# Mutating a minibinder against a SET domain-containing protein

The target was a SET domain-containing protein, possibly a single domain of it: MYRPLPDGLTIKESNVQGLGLFATKDFDADIVLGIVHIQNKNFPHGYIRTALGAFYNHSEDPNCVNVKGFWHQLPVCYLKTIRTIKAGEELTAKYTLYKDFKE

The starting design was a 64-residue minibinder: SESPIEILKEFLNLVFYDYTPEEFKELGEIFLNQMAKSPEEKEEGLKLIDEATEEYKKAFEARQ

The reported gains, losses and neutral effects were all estimated by computation, as were the structures, and nothing was measured.

## The site

The binder met the target mainly through its first two helices. On helix 1, F11 lay against a hydrophobic patch formed by target I38, F43, I48 and W71, while I7, E10 and L14 also touched W71. On helix 2, L27 and I30 leaned on target F43, F31 reached target W71 and L74, and Q34 hydrogen-bonded to target N40. Between the helices, binder Y19 rested on target I48 and hydrogen-bonded to the backbone of target R49.

Each step mutated the baseline, meaning the best design so far, and was compared with it. All mutations were in the binder.

## Step 1: I30→Q

I30, on helix 2, rested against target N42 and F43. Replacing it with glutamine was predicted to be strongly deleterious. The variant could not be placed reliably on the target, so its contacts were unknown. A polar amide was probably a poor substitute for hydrocarbon beside a phenylalanine ring.

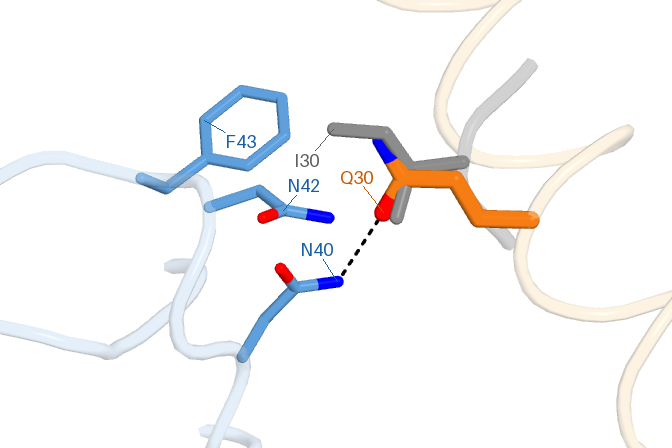
I30→Q is shown beside target N40, N42 and F43, with the old side chain gray, the new one orange and target residues blue. Dashes in these pictures mark polar contacts in a single prediction; the discussion ignores those that don't recur across predictions.

## Step 2: I7→Y

On helix 1, I7 touched target W71 and H72. The tyrosine variant underperformed badly in silico and yielded no trustworthy complex. The larger, rigid ring may not have fitted beside those target rings.

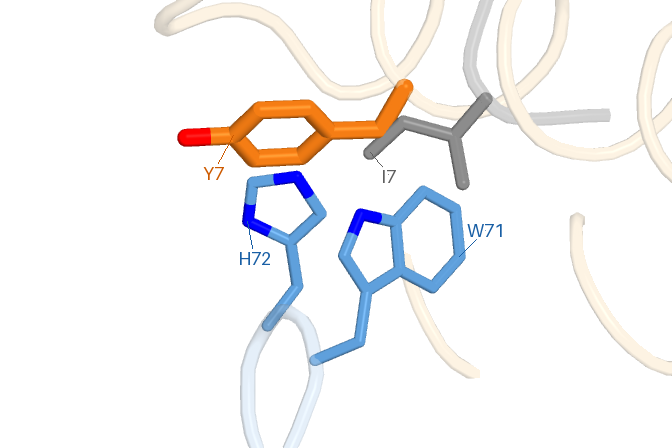
I7→Y is shown with target W71 and H72.

## Step 3: L27→G

This mutation removed a helix 2 side chain that lay against target F43 and I48. The predicted effect was negative. G27 only grazed those residues, although binder F16 gained a backbone-to-backbone hydrogen bond with target R49. Lost hydrophobic packing was the likely cost, and glycine may also have loosened the helix.

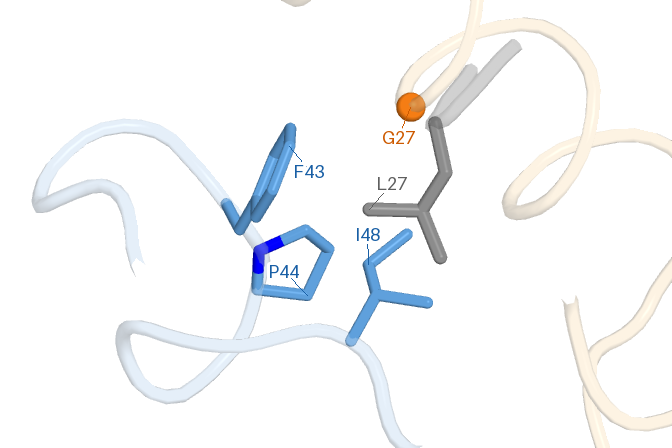
L27→G is shown with target F43, P44 and I48.

## Step 4: I7→V, E10→R and L14→F

All three original residues sat on helix 1 and touched target W71. Binder I7 also met target H72, while L14 met target T50 and shared a backbone hydrogen bond with target A51.

The combination was predicted to be highly deleterious, and no dependable binding geometry emerged. Changing size and charge together may have disrupted the fit around target W71, but no single mutation could be blamed.

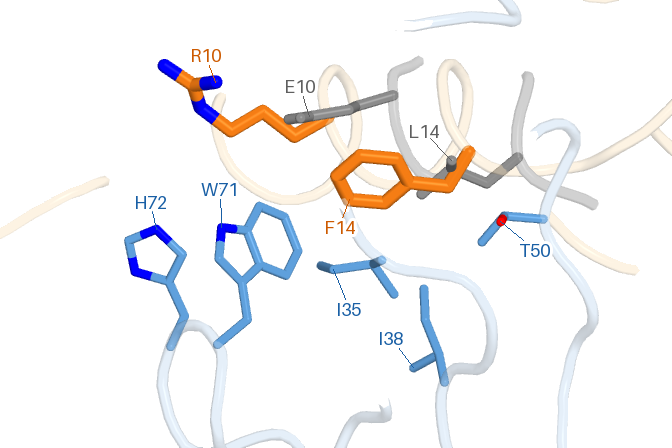
L14→F and E10→R are shown with target I35, I38, T50, W71 and H72.

## Step 5: I30→L

I30, in contact with target N42 and F43, was exchanged for its isomer leucine. The variant underperformed in silico, so the starting design remained the baseline. L30 touched the same residues, and the contacts did not explain the loss. Together with step 1, this suggested that shape mattered here as well as hydrophobicity: isoleucine branches nearer the backbone than leucine and fills space differently.

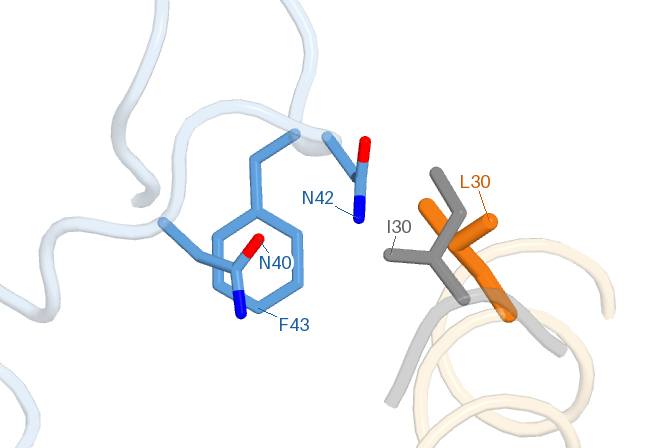
I30→L is shown with target N40, N42 and F43.

## Step 6: F31→I, M35→Y and D50→E

On helix 2, F31 touched target W71 and L74. Neither M35, a turn further along, nor D50 on helix 3 had a lasting target contact. The predicted effect was large and positive, and all three mutations entered the baseline.

I31 now leaned on target F43, while Y35 lay against target H72 and hydrogen-bonded to its backbone. E50 had no stable partner on the target. Elsewhere, binder E2 gained contact with target H72, E10 traded packing against target W71 for a hydrogen bond to it, and L14 lost touch with W71. Tyrosine plausibly extended the interface, since it offers both a ring and a hydroxyl, but its contribution could not be separated from those of the other mutations.

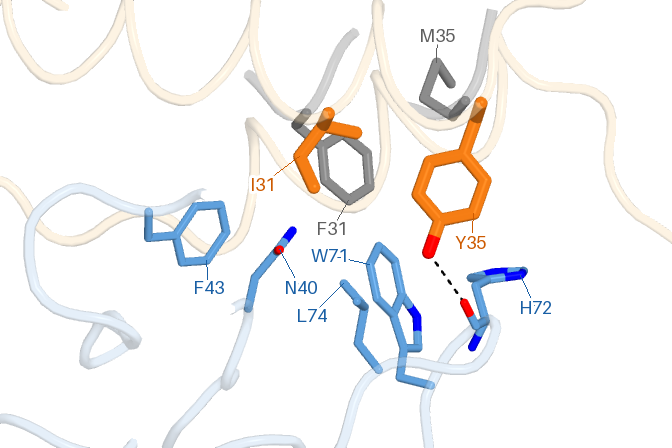
F31→I and M35→Y are shown with target N40, F43, W71, H72 and L74.

## Step 7: E6→D

E6, on helix 1, made no persistent contact with the target. Shortening it to aspartate was predicted to be neutral, and the mutation was not kept. D6 was similarly uninvolved, although binder E10 regained packing against target W71 and Q34 added a hydrogen bond to target N42. Keeping the same charge outside the interface probably changed little.

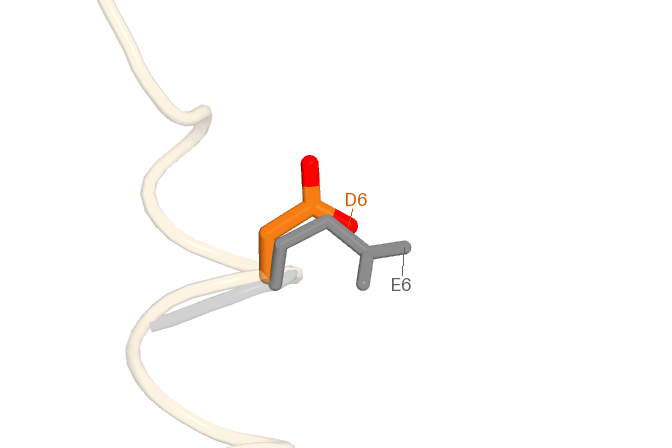
E6→D is shown with no target residue near enough to draw.

## Step 8: I30→N, Y35→V and Y56→L

I30 touched target N42 and F43, Y35 held target H72 by packing and a hydrogen bond, and Y56 on helix 3 met target Y2. This variant fell far below the baseline in silico, with no reliable bound arrangement. Asparagine may have repeated the polarity problem of step 1, though losing either tyrosine could also have mattered.

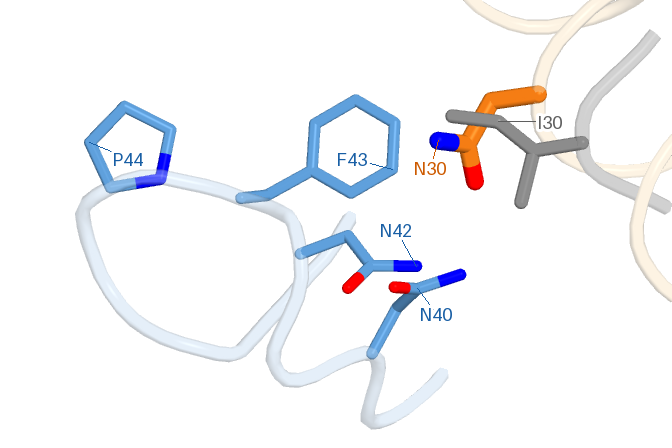
I30→N is shown with target N40, N42, F43 and P44.

## Step 9: I7→Y, N13→I and D18→E

On helix 1, I7 contacted target W71 and H72, and N13 brushed target Y2 and P4. In the following loop, D18 formed a salt bridge with target R49. The predicted effect was strongly negative, and the new contacts could not be assigned. I7→Y had been damaging alone in step 2, making it a reasonable suspect without clearing the others.

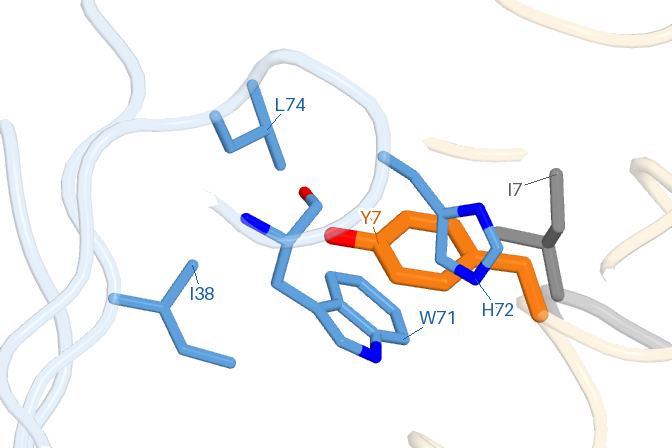
I7→Y, laid onto the earlier design's pose, is shown with target I38, W71, H72 and L74.

## Step 10: F16→D, I31→M and Q34→M

Loop residue F16 touched target A51. On helix 2, I31 touched target F43 and Q34 hydrogen-bonded to target N40. Together the mutations were predicted to be neutral, and none was carried forward.

D16 lay against target R49, T50 and A51, forming both a salt bridge and a backbone hydrogen bond with R49. M31 reached target F43, W71 and L74, while M34 touched L74 in place of the old hydrogen bond. Around target W71, binder E10 and L14 gained packing, but I7 lost its contact and E10 its hydrogen bond. Gains and losses may have cancelled, so new contacts alone were no guarantee of progress.

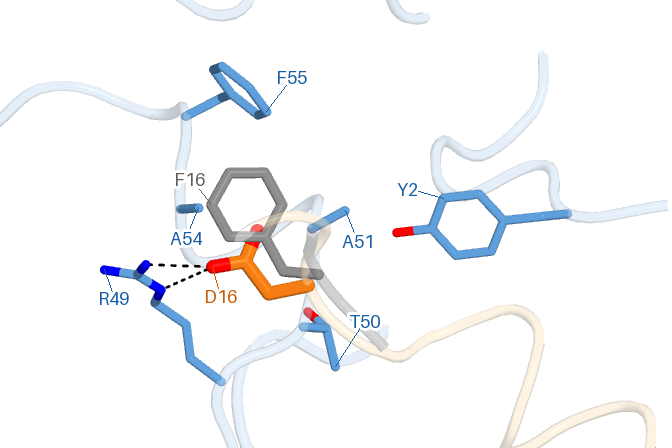
F16→D is shown with target Y2, R49, T50, A51, A54 and F55.

## Step 11: N13→D, I30→V and Y35→W

N13 lightly touched target Y2 and P4, I30 lay on target N42 and F43, and Y35 packed and hydrogen-bonded at target H72. The variant underperformed by a wide margin in silico, leaving its position on the target uncertain. Valine is a carbon short of isoleucine, and tryptophan is bulkier than tyrosine and lacks its hydroxyl. Either change could have hurt, as could the new charge at position 13.

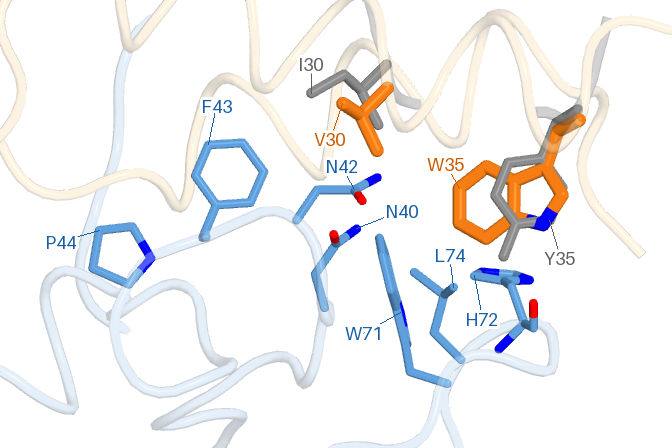
I30→V and Y35→W are shown with target N40, N42, F43, P44, W71, H72 and L74.

## Step 12: F16→Y, E26→Y and L27→I

F16 contacted target A51 from the loop. On helix 2, E26 skimmed target P44 and L27 rested on target F43 and I48. These mutations were predicted to be severely deleterious, and no credible complex was obtained. Altered branching at position 27 might have disturbed the packing that seemed useful in step 3, but the added tyrosines were also candidates.

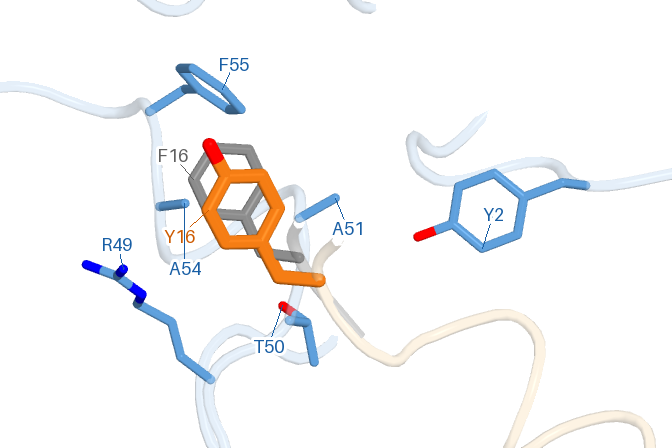
F16→Y is shown with target Y2, R49, T50, A51, A54 and F55.

## Step 13: L8→A, F16→Y and D18→P

L8, on helix 1, had no regular target partner. In the loop, F16 touched target A51 and D18 paired with target R49. The predicted effect was sharply negative, with no dependable geometry to inspect. Alanine may have weakened the binder's own core, or proline may have strained the loop. F16→Y was shared with step 12, but neither step isolated it.

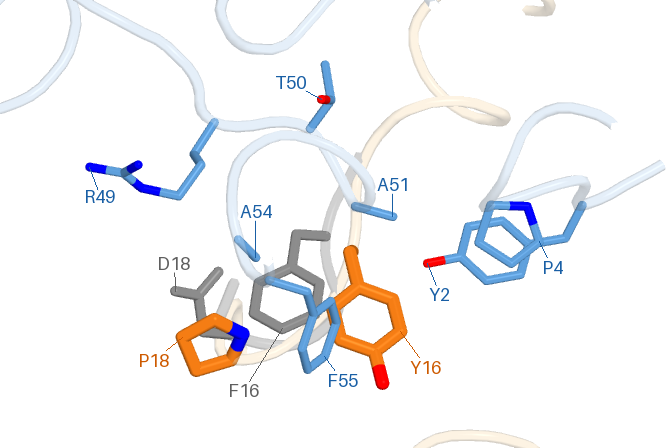
F16→Y and D18→P are shown with target Y2, P4, R49, T50, A51, A54 and F55.

## Step 14: E2→P, P4→A and E29→I

Near the binder's N-terminus, E2 touched and hydrogen-bonded to target H72. Binder P4 on helix 1 and E29 on helix 2 had no sustained target contacts. The variant outperformed the baseline in silico and replaced it.

P2 still lay against target H72, without the hydrogen bond, while A4 and I29 stayed out of the interface. Binder E10 gained packing against target W71, and Q34 a hydrogen bond to target N42. Both gains had also appeared in the neutral step 7, so contacts did not readily explain the result. Moving proline from the helix into the preceding loop may have helped the fold.

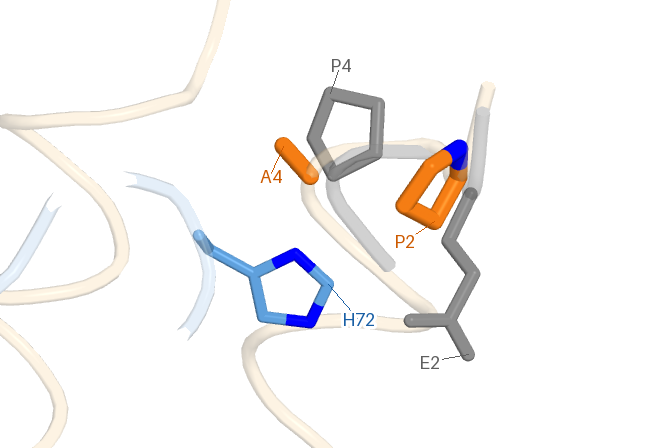
E2→P and P4→A are shown with target H72.

## Step 15: D18→G

Glycine replaced the loop aspartate that formed a salt bridge with target R49. The mutation was predicted to be beneficial and joined the baseline. G18 made no lasting target contact, so no new interaction accounted for the gain. Exposed salt bridges often contribute little, and glycine may have allowed a more relaxed turn. Glutamate and proline, tried here within the losing combinations of steps 9 and 13, lack that backbone freedom.

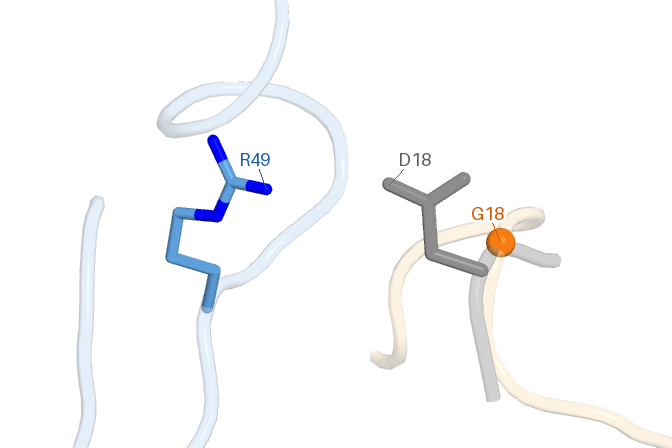
D18→G is shown with target R49.

## Step 16: F11→I

F11, on helix 1, lay among target I38, F43, I48 and W71. Isoleucine had a large negative predicted effect and was not kept. The binder could no longer be positioned with confidence. Although still hydrophobic, the smaller, branched side chain probably could not span the patch as the flat ring had.

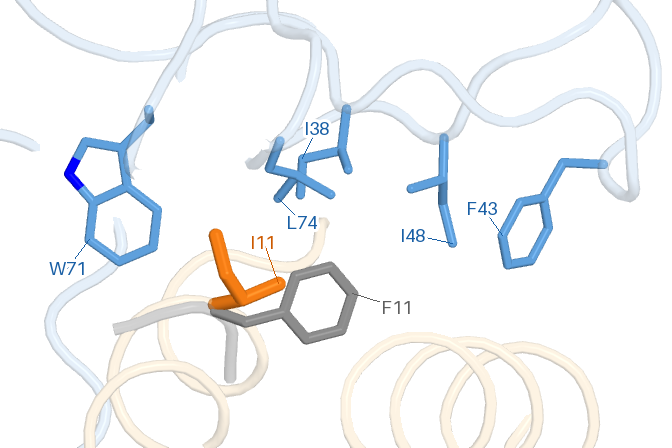
F11→I is shown with target I38, F43, I48, W71 and L74.

## The resulting design

The best design overall came from step 15: SPSAIEILKEFLNLVFYGYTPEEFKELGIIILNQYAKSPEEKEEGLKLIEEATEEYKKAFEARQ

It carried E2→P, P4→A, D18→G, E29→I, F31→I, M35→Y and D50→E. It far outperformed the starting design in silico, and its interface was predicted with confidence.

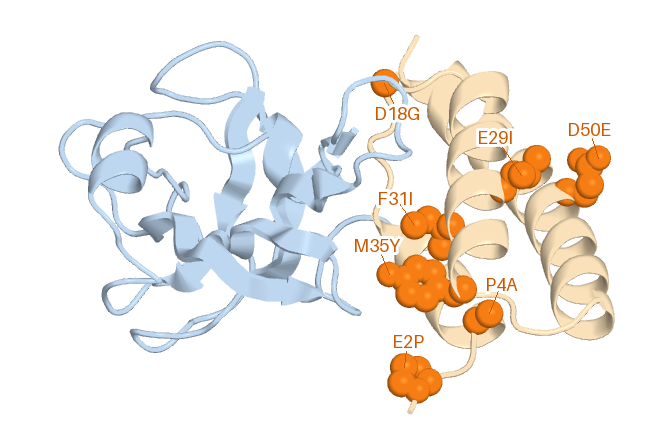
The whole final complex is shown with the target pale blue, the binder pale orange and side chains that differ from the start as orange spheres.

## What this target wants from a binder

The predictions favored closely fitted hydrophobic side chains over target I38, F43, I48 and W71. Single mutations gave the clearest support for an aromatic ring at binder position 11, leucine at 27, and isoleucine at 7 and 30. Isoleucine at 31 and tyrosine at 35, the latter reaching target H72, were favored as part of a combination.

Around this center, the best model had hydrogen bonds from binder E10 to target W71 and H72, and from Q34 to target N40 and N42. Binder N13, L14 and Y19 bonded to the target backbone, while F16 and Y17 lay near target F55. None of these residues was tested alone. In the loop, the predictions preferred glycine at position 18 to a salt-bridging aspartate.

The predictions argued against shrinking F11 to isoleucine, stripping the side chain from L27, enlarging I7 to tyrosine, or making I30 polar. Every variant that changed I30 underperformed in silico, even the one with leucine, suggesting that this surface selected for shape as well as hydrophobicity.